# A nanobody against a HicB-like antitoxin

The surface this nanobody covers is a stretch of β-strands with two exposed phenylalanines, bordered by loops. It belongs to a HicB-like antitoxin domain-containing protein from Lactobacillaceae. All structures and binding outcomes here are computed rather than measured.

Target sequence: MKKDMVIYPAIFSQDGDYVFVQVPDLPGGFTQGTDTLDAVTMAEDLIGNLLEDKVNYPKPSEPQNLNLSTGESLVYISVDLAEFRAKYSRTVRKNVTIPEYLNVMAKEQRINVSQVLTEALKAKLSV

Starting nanobody: QLQLQESGPGLVKPSETLSLTCTVSGGSVNNSRYLWGWIRQPPGKGLEWIGHITKFGTAEYNPSLENRVTISVDTSKNQFSLKLSSVTAADTAVYYCARIDALLGEVDHRGQGTLVTVSS

Structure prediction before any mutation:
């Protein structure tokens, strides 16, 4: 499986009993966790969810260009988007048309047409 | 006490740029937990979200306006601003600046509003 790694600076701050998370480079890039470990996990899910349907990703900010306030910490979060898409993508139903002779042959050989279609698309899309 | 105050011209000619500034007092724009936003209410119509921005300059805009709108933030002046280009009479509205809770997506403070009329 070909990796698709991204990395973004995330800004963590304590908000009462929660750790608030902002990913400055991503619109809608807000989440929270119950502690630092949970906040890292939530940030990974956030990045994955925001980028799973994208082919172009925002450029990560350089840390020196982020003006942090007192109480804010910078935490780098990396996500393998190829792994994320493979684990969390939904299967959809598609109606397609194929030549009748191929349909008959595929049935006789008990070929999983959905699996063949999926693998062909993965190869064509280089994923 | 947190206050948000809109300022800018109340009359803008068609095709020109509407420009407003929100000055924040009793609180800081340099706060990552909030979004700094603009909403408007055309006469006789409901409220319309224009867009918002984070203290780091990450903006989101209403798709119907995004090709004409720019929101900016200046943490050193404790201000944020709205520019809406190529205005028409349809852009006549009361404009409000707002502080939005980033996680809840809810306005928790709003300015008094300023009427901007687009007219020759």

Numbering runs sequentially along each chain, not by an antibody scheme. The target's strands present I11, D15, F20, Q22 and F30, and its loops add P24, P27, L66 and E72. Each design modifies the baseline, the best binder so far.

## CDR1 and CDR3 along the strands

The first mutation is R33I in CDR1, where arginine lies against target F20 and forms a salt bridge with D15. Carrying R33I, the nanobody is predicted to bind more strongly, and this becomes the baseline. Isoleucine keeps the F20 contact, while binder S32 and T54 both engage target Q22. A compact hydrophobic side chain may let the loop settle well enough to outweigh the lost salt bridge.

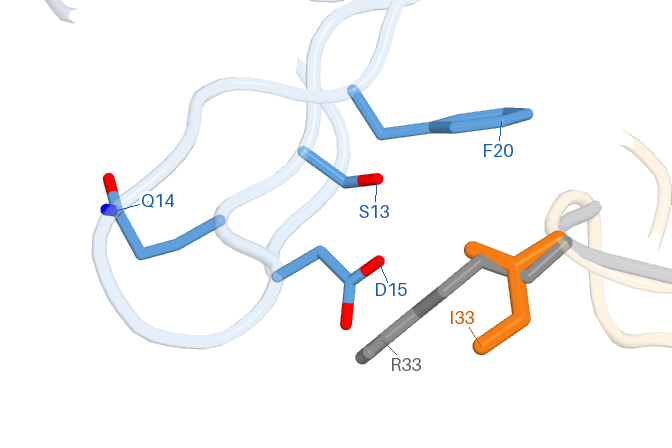
R33I near target D15 and F20, with the old side chain gray, the new one orange and target residues blue. Here and below, any dashes link polar atoms that lie close in one sampled model; only those that persist from model to model count as bonds in the text.

Next door, S32V replaces a serine that hydrogen-bonds to target E72 and, through the backbone, to Q22. In the model, the S32V form grips far more tightly, and it is kept. Valine rests against target I11, F20, Q22 and E72, with backbone hydrogen bonds to the last two. Its methyl groups probably fill space that serine leaves empty.

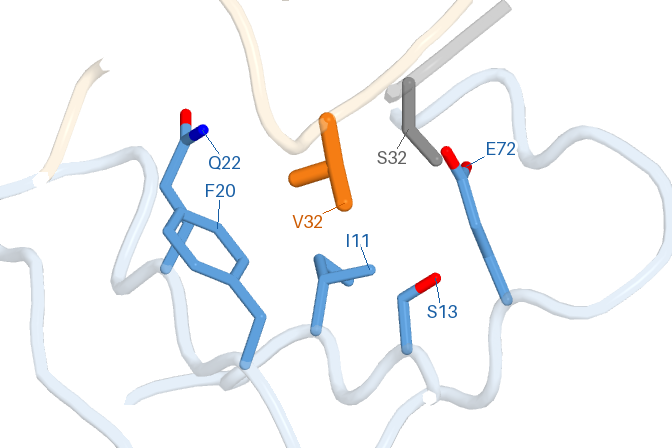
S32V among target I11, F20, Q22 and E72.

In CDR3, L103Q alters a leucine nestled against target F20, F30, T31 and Q32. Predicted binding is greatly diminished, so leucine stays. The variant cannot be placed reliably enough to read its contacts, but a polar amide is plausibly a poor partner for two aromatic rings.

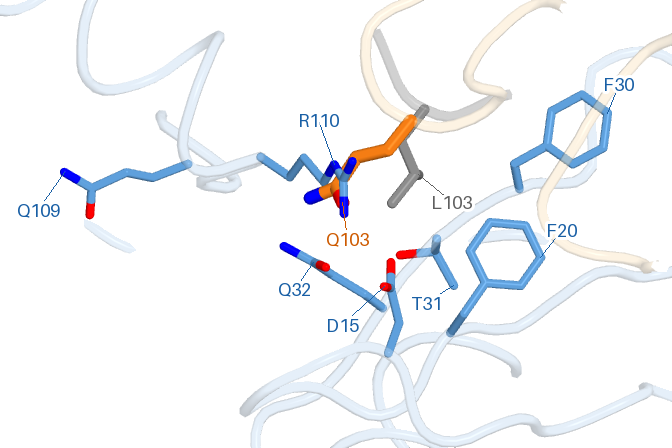
L103Q overlaid on the baseline pose, near target F20, F30, T31 and Q32.

N31Q lengthens a CDR1 residue that only grazes target E72. According to the prediction, this variant binds about as well as the baseline, and it is not adopted. Glutamine finds no lasting partner. Binder N30 and K55 gain hydrogen bonds to target S69 while binder V32 loses some contacts, changes that may cancel.

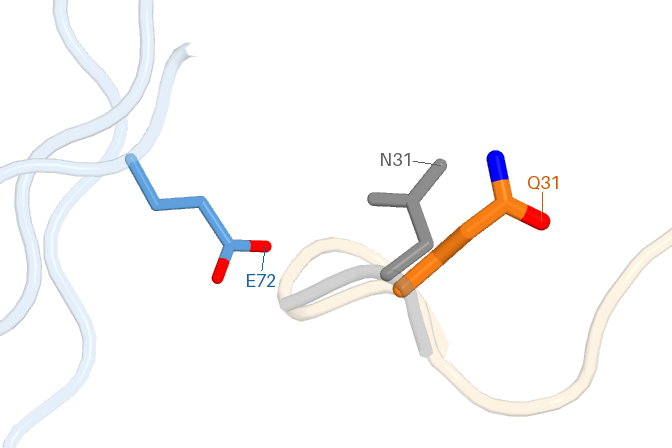
N31Q beside target E72.

L103D puts a carboxylate in place of the leucine that meets target F20, F30, T31 and Q32. Computed affinity worsens sharply, and the mutation is dropped. No dependable complex emerges. Burying a charge against phenylalanines would mean shedding water with little in return, which is the likely cost.

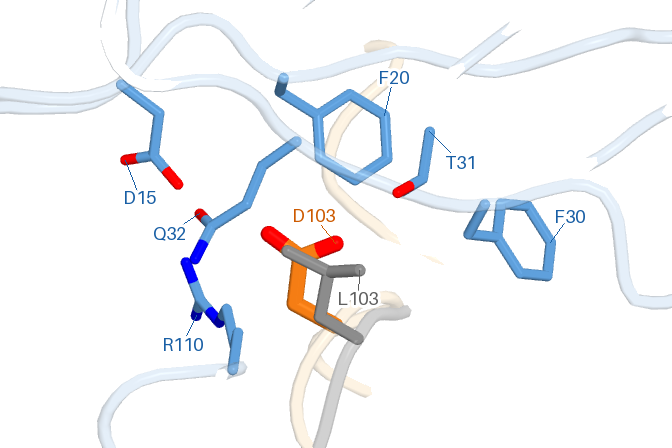
L103D overlaid on the baseline pose, near target F20, F30, T31 and Q32.

L35R changes a CDR1 leucine that leans on target F30. Set against the baseline, the variant is expected to bind more weakly, so L35 remains. Arginine still touches F30, and the contacts alone do not explain the loss. Partial burial of its charge is one possibility.

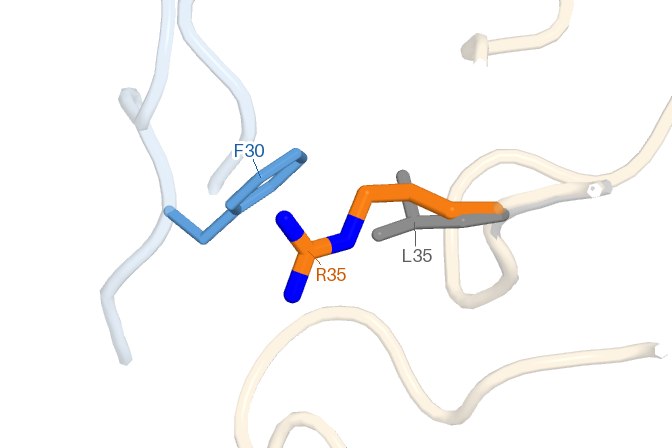
L35R against target F30.

The next design combines N31D, V32S and G105L. Binder N31 skims target E72, binder V32 sits among target I11, F20, Q22 and E72, and G105 in CDR3 has no stable contact. With all three, the nanobody is predicted to be a weaker binder, and none is kept. D31 and L105 stay free of the target, and S32 holds only a hydrogen bond to E72. Undoing the earlier valine gain is a plausible cause, though this design does not separate the mutations.

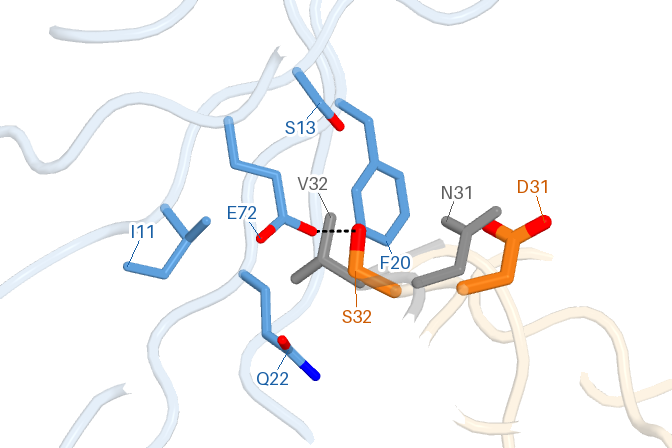
V32S and N31D near target I11, F20, Q22 and E72.

## The P27 loop and the aromatic patch

N31D now comes with T58M and D101H. Binder N31 brushes target E72, T58 in CDR2 touches target P27 and hydrogen-bonds to the P24 backbone, and D101 in CDR3 has no regular partner. The modelled triple mutant grips more tightly, and all three mutations enter the baseline.

M58 lies along target D25 and P27, while H101 hydrogen-bonds to target D15 and meets F20. D31 sits near the like charge of target E72, normally an unfavorable arrangement. The new packing or the new hydrogen bond could account for the gain, but no single mutation can be credited.

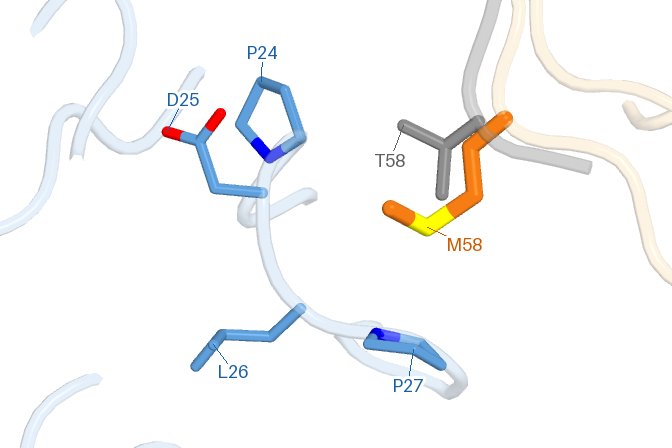
T58M beside target P24, D25, L26 and P27.

V32I, T54Q and A102I enlarge one residue in each CDR. On the target, the valine contacts I11, F20, Q22 and E72, the threonine Q22 and F30, and the alanine F20 and F30. Computed binding is severely diminished, and the baseline stands. The prediction settles on no clear arrangement, perhaps because the added bulk crowds the strands.

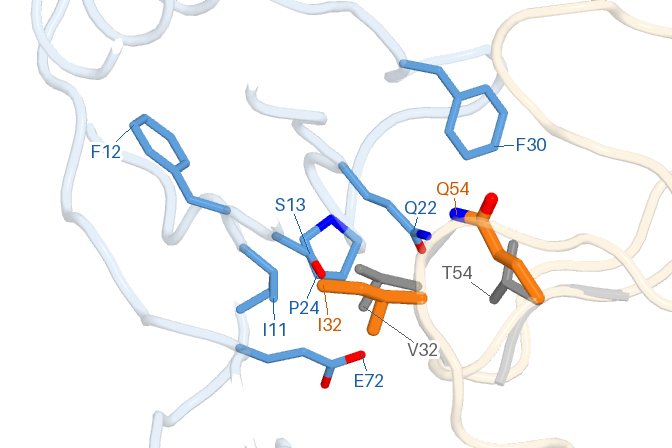
V32I and T54Q overlaid on the baseline pose, near target I11, Q22, F30 and E72.

V32I alone adds one carbon to the valine seated among target I11, F20, Q22 and E72. The prediction has this variant binding worse, so valine stays. Isoleucine reaches target S13 but loses the E72 contact and both backbone hydrogen bonds, and binder H101 loses its bond to target D15. Even this small enlargement seems to shift the loop.

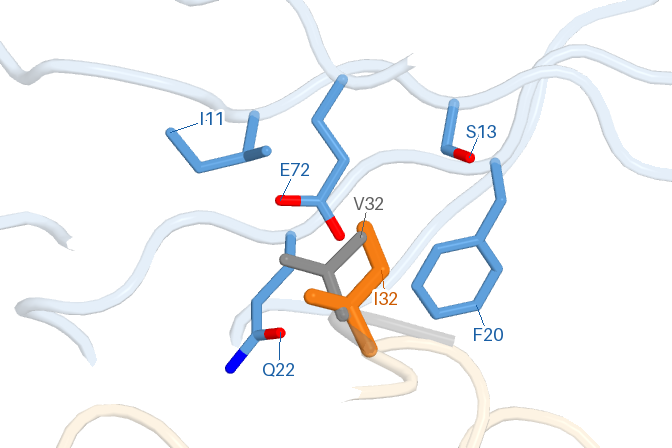
V32I among target I11, S13, F20, Q22 and E72.

L103I moves the branch point of the side chain facing target F20, F30, T31 and Q32. Predicted affinity is roughly maintained, and the baseline keeps leucine. Isoleucine touches the same residues, although binder H101 slips off F20. Taken with the glutamine and aspartate results, this suggests that hydrophobicity matters more here than exact shape.

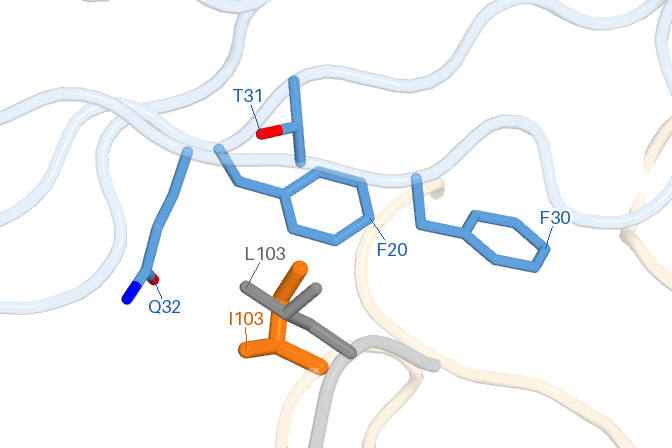
L103I against target F20, F30, T31 and Q32.

## CDR2 and its surroundings

F56E replaces the CDR2 ring lodged among target I11, Q22, P24 and L66. Compared with the baseline, the variant is computed to bind far more weakly and is discarded. Its position on the target is uncertain. Glutamate presumably removes ring packing while bringing charge into a largely nonpolar site.

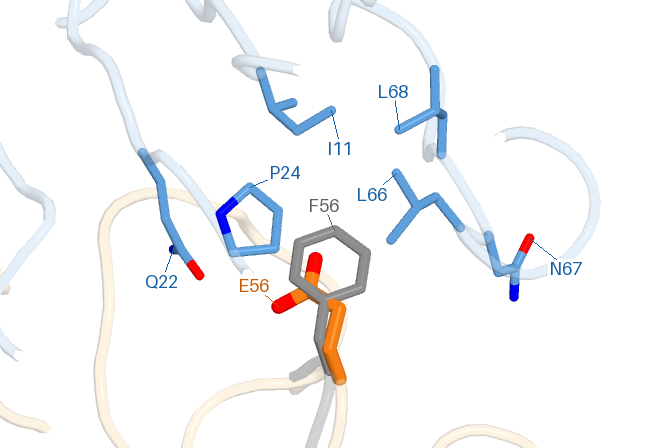
F56E overlaid on the baseline pose, near target I11, Q22, P24 and L66.

K55Y exchanges a lysine that forms a salt bridge with target E72 and a hydrogen bond with the N67 backbone. Carrying K55Y, the nanobody is expected to be a much weaker binder, so lysine is retained. There is no trustworthy structure to inspect, but tyrosine cannot supply the positive charge, and its rigid ring may fit poorly.

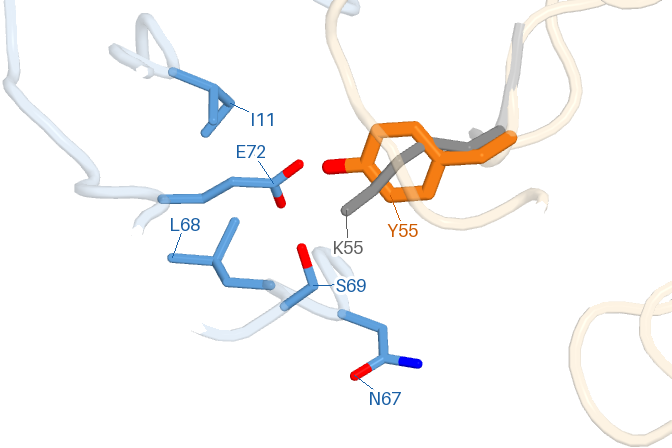
K55Y overlaid on the baseline pose, near target N67, S69 and E72.

M58L shortens the methionine lying along target D25 and P27. In the model, the M58L form grips about as tightly, and methionine stays. Leucine touches only P27, which suggests that the D25 contact adds little.

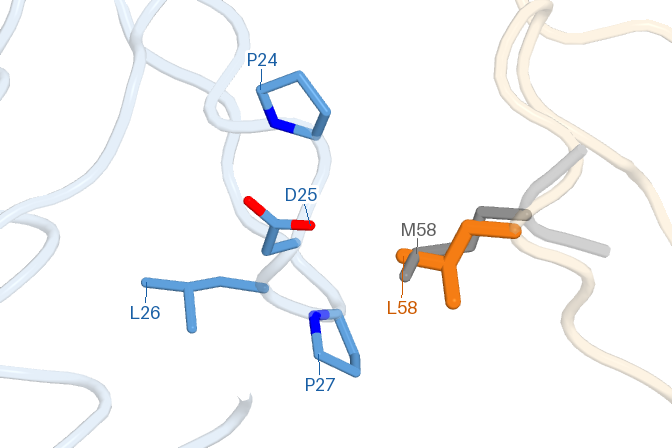
M58L beside target P24, D25, L26 and P27.

F56H swaps the ring contacting target I11, Q22, P24 and L66 for a smaller, more polar one. Predicted binding is diminished, and F56 remains. Histidine keeps P24 and L66 and hydrogen-bonds to the target's N67 backbone, but gives up I11 and Q22. Binder N30 and T75 also bond to N67, yet these polar gains apparently do not repay the lost packing.

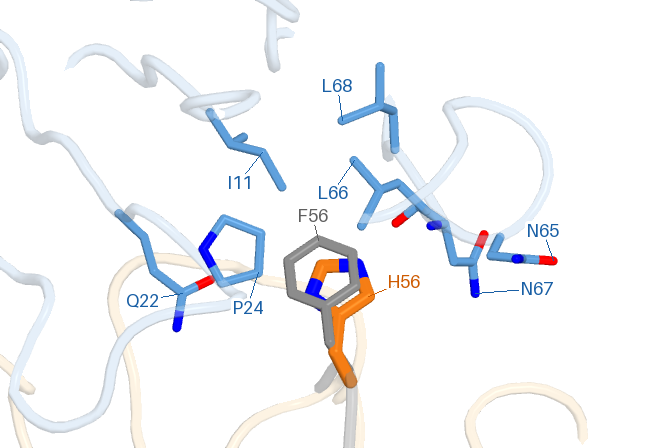
F56H among target I11, Q22, P24, L66 and N67.

## Across the strands and loops

V32F, I33E and M58V arrive together. On the target, the original valine meets I11, F20, Q22 and E72, the isoleucine D15 and F20, and the methionine D25 and P27. According to the prediction, the variant binds far worse, and it is set aside. F32 spreads over more of the target but loses the backbone hydrogen bonds, E33 approaches the like charge of target D15, and V58 touches target P24 instead. Crowding and repulsion may both contribute, in unknown shares.

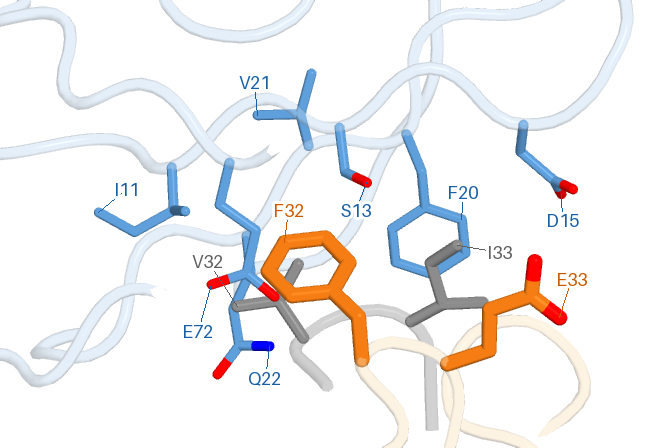
V32F and I33E near target I11, D15, F20, Q22 and E72.

K55Y, F56W and A102F introduce larger aromatic groups. The lysine pairs with target N67 and E72, the phenylalanine rests on I11, Q22, P24 and L66, and the alanine meets F20 and F30. Computed affinity falls steeply, leaving the baseline unchanged. No reliable binding geometry is found. K55Y causes a large loss on its own and may suffice here, so the other two cannot be judged.

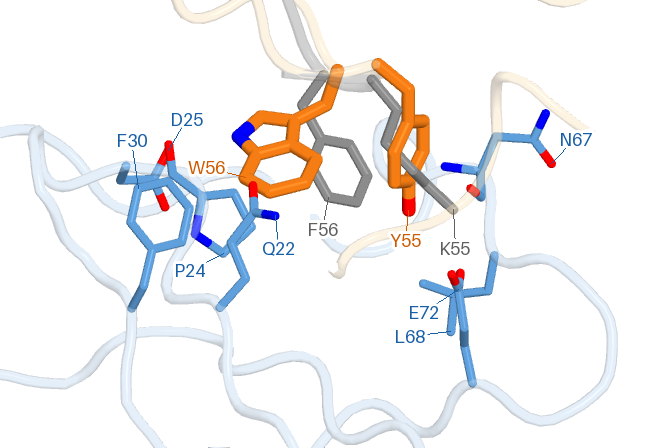
F56W and K55Y overlaid on the baseline pose, near target Q22, P24, N67 and E72.

## The whole interface

The best design overall carries N31D, S32V, R33I, T58M and D101H. It is predicted to bind far better than the starting nanobody, with a confidently modelled interface.

Final nanobody: QLQLQESGPGLVKPSETLSLTCTVSGGSVNDVIYLWGWIRQPPGKGLEWIGHITKFGMAEYNPSLENRVTISVDTSKNQFSLKLSSVTAADTAVYYCARIHALLGEVDHRGQGTLVTVSS

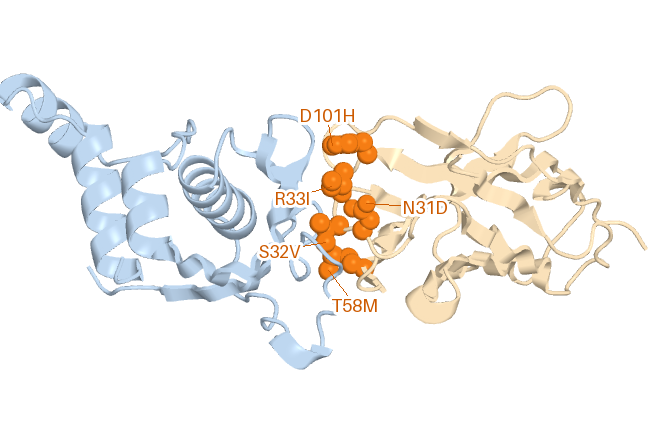
The final complex, with the target pale blue, the binder pale orange and side chains that differ from the start as orange spheres.

The predictions favor modest hydrophobic side chains over the target's F20 and F30: isoleucine at binder position 33, leucine at 35, and leucine or isoleucine at 103. Position 32 is size-sensitive, with valine preferred to both serine and isoleucine. In CDR2, they favor phenylalanine at 56 against target I11, P24 and L66, and lysine at 55 opposite target E72. Methionine and leucine serve about equally at 58, while D31 and H101 are supported only as part of a combination.

The changes to avoid, by the same predictions, are polar or charged residues at 56 and 103, arginine at 35, tyrosine at 55, and extra bulk at 32, whether alone or together with 54 and 102.